# Designing a minibinder for a Polyangiaceae SGNH hydrolase-type esterase domain-containing protein

The target sequence: MSRPASWLLASTLITSACSANRTETGPSPDVLEPPPVASVASTPASTPTAAAAPTENASASPTTRASAALEGIGAPGNDARDAGLPAPDGGTDAGDAGIATSGKVYVVAAIGDSLTDARSHGGGFLDELKRRCPESRFDNQGKGGNMVNQMRRRFARDVLGEEGGPERPAYTHLIVFGGVNDLYSDKTAFRSVPKISADLAAMYAAGRARGMRIVALTVAPWGGFSSYFTDARGQTTRQLNDWIRGRKAAGEVDHVIDAYALLSCGVPHRLCPDYTKPFMDGLHFGPRGHEVLGKALYEAVFSDCR

The starting binder: SEEEDAYLEMESRYLQMMAQLERDLLAMADGGFDPDDARELFENFRQRFEESFAGSSVDRQDFLENMQEQFDEFMENN

Co-folded model of the target and the binder:
Amino acid sequence: MSRPASWLLASTLITSACSANRTETGPSPDVLEPPPVASVASTPASTPTAAAAPTENASASPTTRASAALEGIGAPGNDARDAGLPAPDGGTDAGDAGIATSGKVYVVAAIGDSLTDARSHGGGFLDELKRRCPESRFDNQGKGGNMVNQMRRRFARDVLGEEGGPERPAYTHLIVFGGVNDLYSDKTAFRSVPKISADLAAMYAAGRARGMRIVALTVAPWGGFSSYFTDARGQTTRQLNDWIRGRKAAGEVDHVIDAYALLSCGVPHRLCPDYTKPFMDGLHFGPRGHEVLGKALYEAVFSDCR
Amino acid sequence: SEEEDAYLEMESRYLQMMAQLERDLLAMADGGFDPDDARELFENFRQRFEESFAGSSVDRQDFLENMQEQFDEFMENN
């Protein structure tokens, strides 16, 4: 019993340019039903995410007090003549008033799964960012195997320092990198694209409510993970990634980094061969892939760092 | 490091076991789902995972939690 014709029709609609007939956004304002044309036909502006209230915005830590506590603010660039004017301590780094003379100190949290979790060889893209931005801070909140709903449930504790969590700095940015574990858990944990999207959107909104700028990553290629990957899961991966790609235009995130495109080599569902080493499982990309991803993040978001 | 290699090997074993658990749970749901049989199947997989790493110092708690989460979601929807 094959249904390939329905997917071919959806692909044809992709080339038609913006049509609203696939924009039935869902029964819930926070859950987007996957549009049949999520791959190309622009979803008209997703339903507003206003219903996804941040769970714990009542942090006792005042972010404005952190202006003097931002790490590296007191270490302006080495070019004292050009950046000799002291930067104000009013919650911005030393470089806000001076263009390019000392750069900015970023304080970044990254939430994710095993591709972020340092215990599983993840998070090398944060190491690359740290090499390029040695005075900035990149905190790793990856947890091996996490689906996005699991990331969302621990977000307040692990990223915001609420609910008995550890003390956290006032983060300037949040990197969100998840969804692959959901995509292969569609039959056992019922992780549909609308549910994954809703959980991602909740974290984007919660981070923004705390003053963070949001950096959303698409799901990396995983089609080489052949024990799990199917054509149907390839389609849901494309649907989710198209939704993520649209989040900046929808006003819900500040940056989208297309890890899917960056880590493929003309076979978009699979990692570039050079990025599969040394793990060779088609899911966990190696140091070269992390370097490429970290470089892209640096160039798009953090290129004026210290 | 050797610790990172061991953790990734544990994750690889976890993923292999979860793929088999998925196949067995879906087959059970097709053939007349019995919640007690599903719980027994899950516990057997959980115990086998624990036993595979009984002598390991590598922290497996995240994988055990993920395993339980997927099973709880399956039971809630069946």

All structures and outcomes here are computational predictions, assessed at the binding interface rather than measured.

## Round 1: S1L + D5E

Would we expect S1L + D5E to bind less well than its parent, the best design so far?

Result: Yes, weaker binding is predicted. In the parent, binder D5 hydrogen-bonds to target H121, while S1 only grazes it. A longer glutamate might misplace that bond, but the variant has no reliable pose, and neither substitution can be singled out.

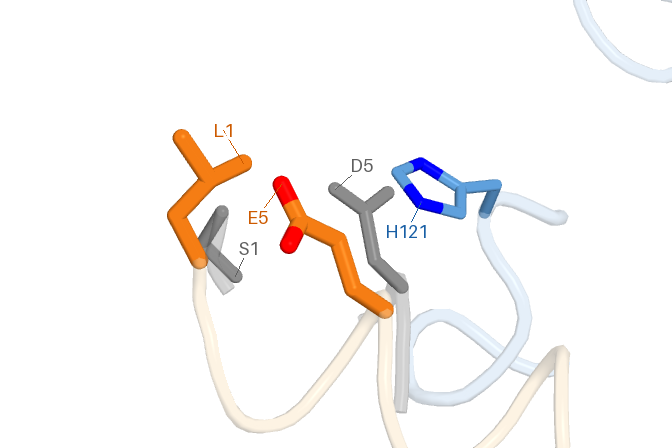
S1L + D5E near target H121, with old side chains gray, new ones orange and target residues blue. Each close-up shows one of several predicted models, with close polar atoms joined by dashes; only those that persist from model to model count as bonds in the text.

## Round 2: L15H + E69D

True or false: L15H + E69D strengthens predicted binding.

Result: False; predicted binding weakens. Binder L15, in helix 1, packs against target Y184 and F225. Binder E69, in helix 3, hydrogen-bonds to target N149 and forms a salt bridge with R153. Polar histidine may suit the aromatic patch poorly, and aspartate has less reach, but the variant's pose is too uncertain to check either idea.

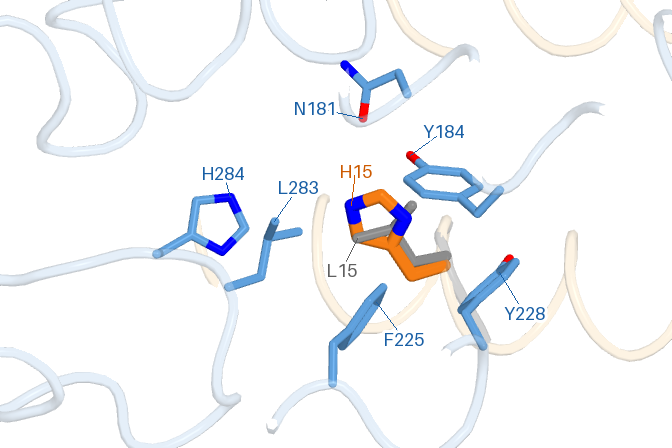
L15H beside target Y184, F225 and Y228.

## Round 3: F63Y

Does F63Y make the modelled association less stable?

Result: No, it is predicted to become more stable. Binder F63 only brushes target G144, whereas tyrosine packs against it. Glycine leaves the backbone exposed, plausibly offering a flat ring somewhere to rest. Elsewhere, binder L15 gains packing on target Y228, and binder E4 loses its hydrogen bond to target H121. F63Y is carried forward.

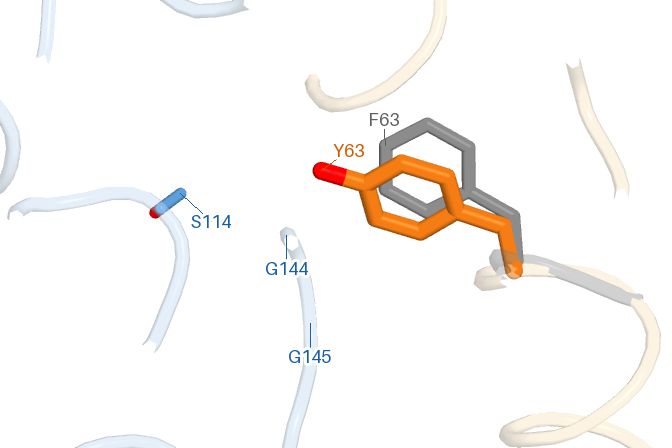
F63Y beside target G144 and G145.

## Round 4: N66Y

What does N66Y do to predicted binding?

Result: It reduces it greatly. Binder N66 lies against target G145, hydrogen-bonding to that backbone and to Q150. Tyrosine may be too bulky for this close, polar fit, although the model cannot place the variant with confidence.

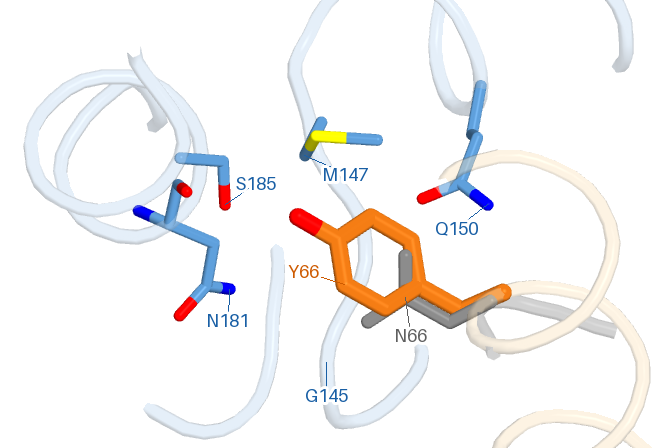
N66Y near target G145, M147 and Q150.

## Round 5: N77H

Would N77H hurt the binder's predicted grip?

Result: No, it is expected to improve it. Near the end of helix 3, both asparagine and histidine pack on target F190. Ring-to-ring contact may help, but the pose also shifts, leaving the cause uncertain. N77H joins the parent.

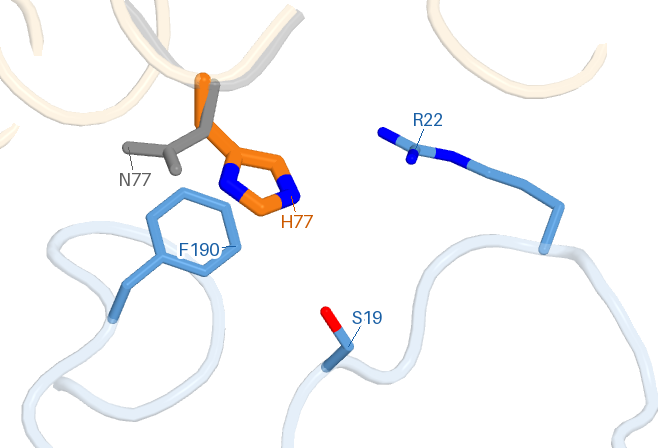
N77H beside target F190.

## Round 6: E11H + D62Y + Q70D

Would we expect E11H + D62Y + Q70D to bind less well than the parent?

Result: Yes, far weaker binding is predicted. Binder E11 hydrogen-bonds to target S114 and H284, binder D62 forms salt bridges with target R119 and K143, and binder Q70 hydrogen-bonds to target S185 and T188. Tyrosine removes the charge at 62, and aspartate shortens the reach at 70. No dependable pose emerges, and the three effects cannot be separated.

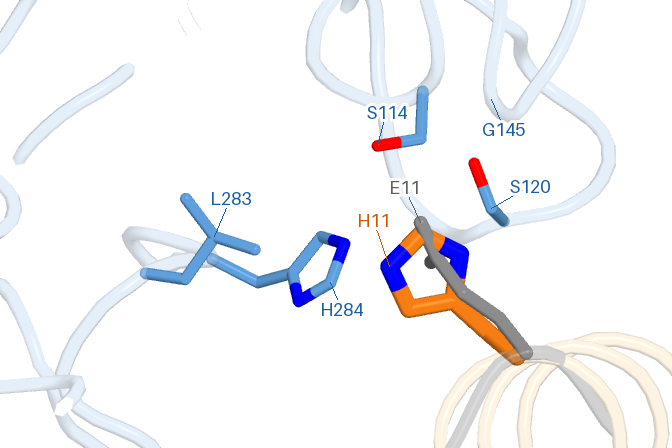
E11H near target S114, S120 and H284.

## Round 7: Y63Q + N66L + N78Y

True or false: Y63Q + N66L + N78Y strengthens predicted binding.

Result: False; it is modelled as weaker. Binder Y63 packs on target G144 and G145, but glutamine hardly reaches G144. Leucine at 66 packs on target G145 and Q150 without asparagine's hydrogen bonds. Tyrosine at 78 makes fuller contact with target F190, but that gain seems insufficient. The pose shifts too, costing helix 1 some contacts with target H121 and F279.

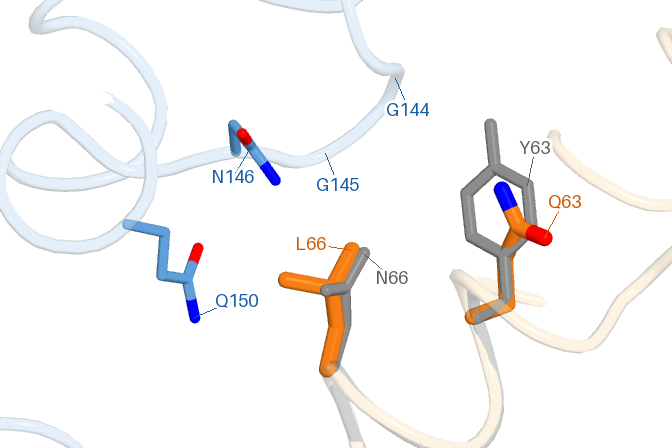
Y63Q and N66L near target G144, G145 and Q150.

## Round 8: Y63W + E73D

Does Y63W + E73D make the modelled association less stable?

Result: Yes, it is predicted to be much less stable. Tryptophan still packs on target G144 and G145, and aspartate still packs on target A189. As the pose shifts, binder E69 trades its hydrogen bond to target N149 for one to Q150. These modest changes don't explain so large a drop.

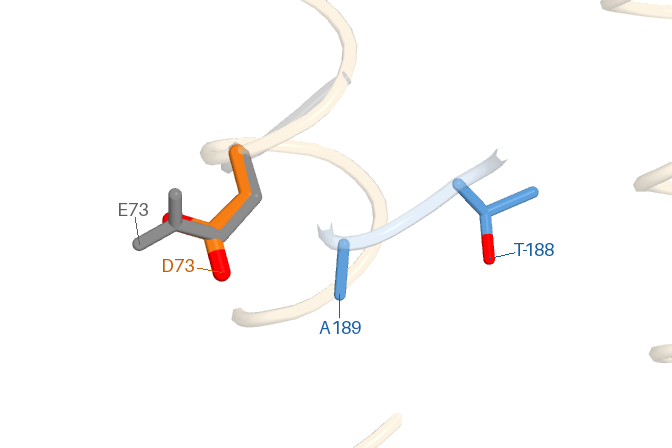
E73D beside target T188 and A189.

## Round 9: L8M + Q61S + H77N

What does L8M + Q61S + H77N do to predicted binding?

Result: It leaves it about the same. Methionine, also hydrophobic, keeps binder L8's packing on target H121, F279 and H284. Neither residue at 61 makes steady contact, and N77 still meets target F190. Reversing round 5 brings no net cost here, so histidine's advantage may depend on context or be offset by the other substitutions. The parent stays.

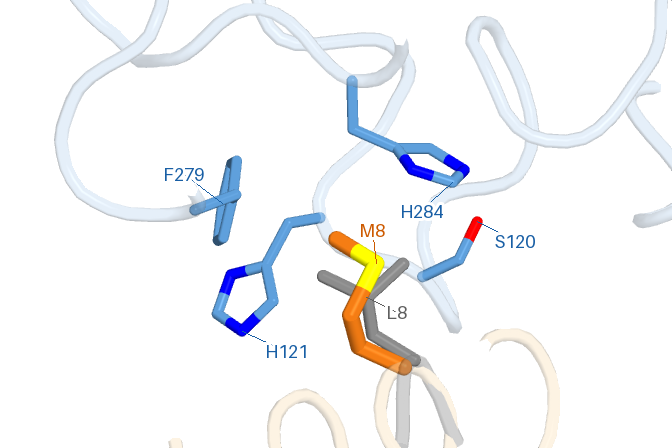
L8M among target S120, H121, F279 and H284.

## Round 10: E11R + M17L

Would E11R + M17L hurt the binder's predicted grip?

Result: No, the model favors it. Arginine keeps the packing on target H284 but replaces glutamate's hydrogen bonds to S114 and H284 with one to the S120 backbone. Its long side chain is well suited to reaching backbone oxygens. Position 17 has no steady contact either way, making R11 the likelier, though unproven, contributor. The pose shifts, and binder D5, L8 and L15 lose contacts with target H121, H284 and Y184, respectively. Both substitutions are kept.

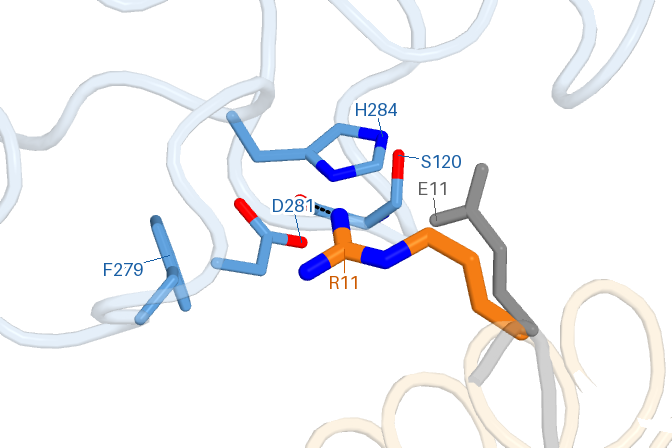
E11R near target S120, D281 and H284.

## Round 11: S1D + E4S + Y14W

Would we expect S1D + E4S + Y14W to bind less well than the parent?

Result: No, better binding is predicted. Binder E4 only packs on target H121, while serine's small hydroxyl group adds a hydrogen bond. W14 comes just within reach of target Y184, and D1 makes no steady contact. In the shifted pose, binder Y63 gains a hydrogen bond to the target G145 backbone and binder E65's backbone gains one to target Q150, while binder N66 loses several contacts. All three substitutions carry forward, with none individually credited.

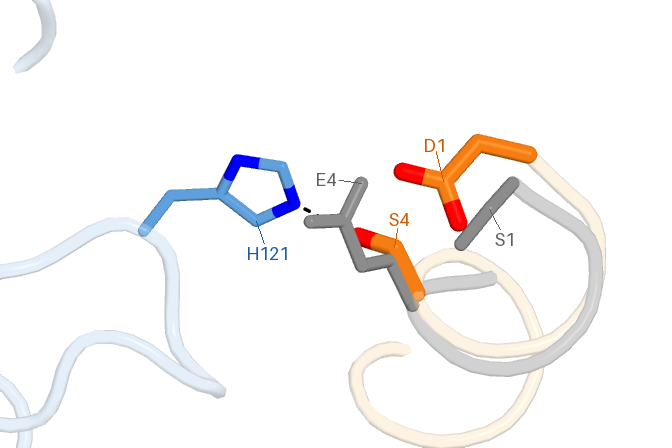
E4S and S1D near target H121.

## Round 12: E69D

True or false: E69D strengthens predicted binding.

Result: False; predicted binding is essentially unchanged. Aspartate keeps the salt bridge with target R153, loses packing on M147 and hydrogen-bonds to Q150 instead of N149. Charge may matter more than length here. That points to L15H as the problem in round 2, although the parent was different then. E69 stays.

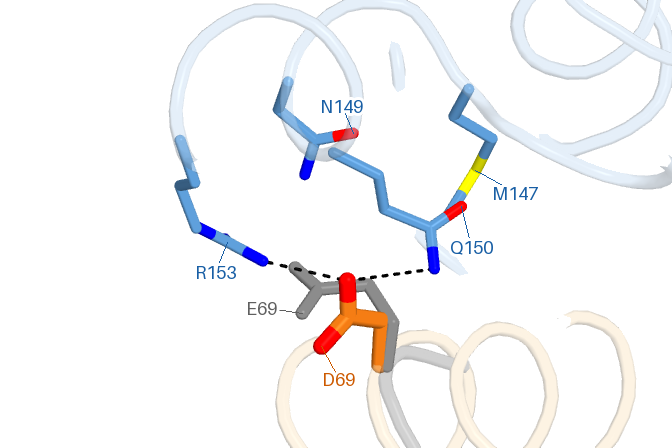
E69D among target M147, N149, Q150 and R153.

## Round 13: E22M

Does E22M make the modelled association less stable?

Result: Yes, it is predicted to be far less stable, with no trustworthy pose. Binder E22, in helix 1, packs on target T188 and forms a salt bridge with R233, but also sits near the negatively charged D186. Neutral methionine removes both attraction and repulsion, so the salt bridge probably matters more.

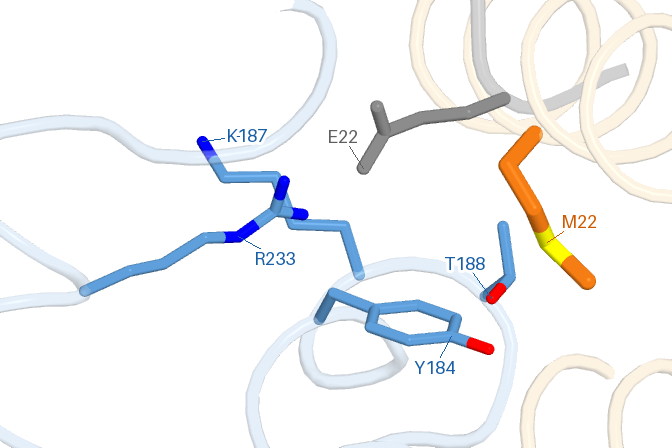
E22M near target K187, T188 and R233.

## Round 14: L15D

What does L15D do to predicted binding?

Result: It reduces it sharply. Binder L15 packs on target F225 and Y228. Aspartate keeps the F225 contact and the backbone hydrogen bond to Y228, but loses the Y228 packing and brings a negative charge close to target D281. Repulsion and the cost of burying a charge are plausible causes. The pose shifts, and binder Y63 also loses its hydrogen bond to target G145.

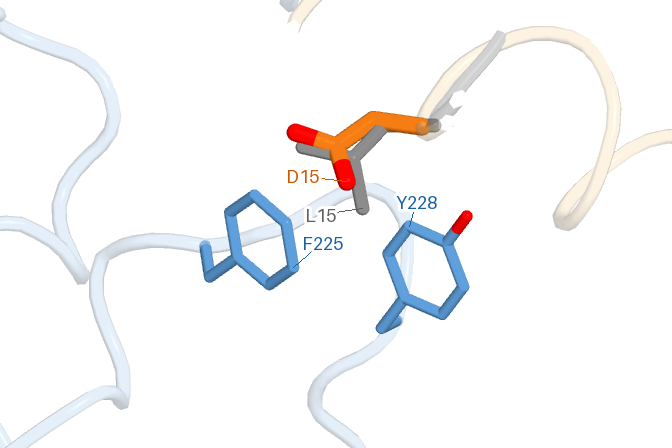
L15D beside target F225 and Y228.

## Round 15: Q61I

Would Q61I hurt the binder's predicted grip?

Result: Yes, it is expected to weaken it severely, and the variant cannot be placed reliably. Binder Q61 has no steady target contact, so the contacts offer no explanation. Branched isoleucine might disturb helix 3 in a way that serine in round 9 does not, but that is speculation.

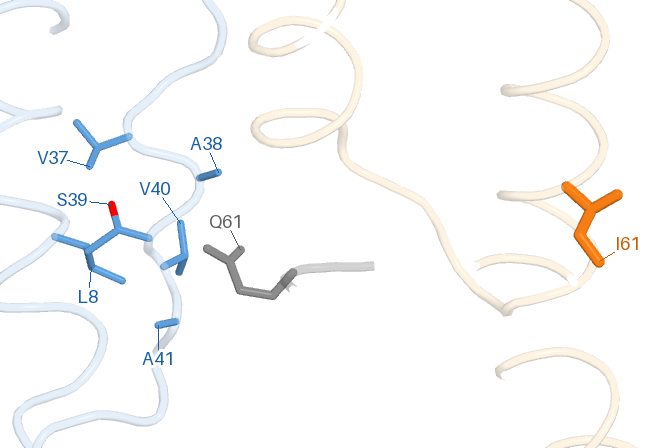
Q61I with target residues L8 and V37 to A41.

## The best design

The round 11 design is the best overall: DEESDAYLEMRSRWLQLMAQLERDLLAMADGGFDPDDARELFENFRQRFEESFAGSSVDRQDYLENMQEQFDEFMEHN

It carries S1D + E4S + E11R + Y14W + M17L + F63Y + N77H. Its modelled interface is confident, and it is predicted to bind far better than the starting design.

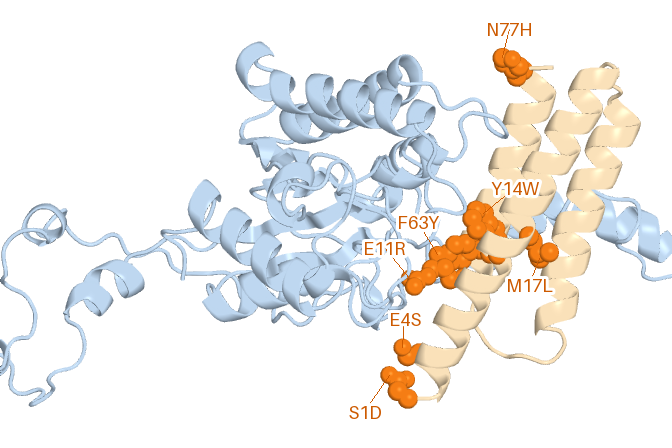
The final complex, with the target pale blue, the binder pale orange and side chains that differ from the start as orange spheres.

## What this target wants

Along binder helix 1, the predictions favor leucine at 15 against target F225 and Y228, and an acid at 22 facing target R233. A hydrophobic residue at 8 covers target H121 and F279. Binder S4 and R11 hydrogen-bond to target H121 and H284 in the final model, though neither substitution is tested alone.

Along helix 3, they favor tyrosine at 63 against target G144 and G145, a compact polar residue at 66, and either acid at 69 facing target R153. Histidine at 77 beside target F190 is a softer preference. The final model also pairs binder D59 and D62 with target R119, and binder Q70 with target S185 and T188.

The predictions argue against a charged or polar residue at 15, a neutral replacement at 22, a bulky ring at 66, and isoleucine at 61, even though that position makes no steady contact with the target.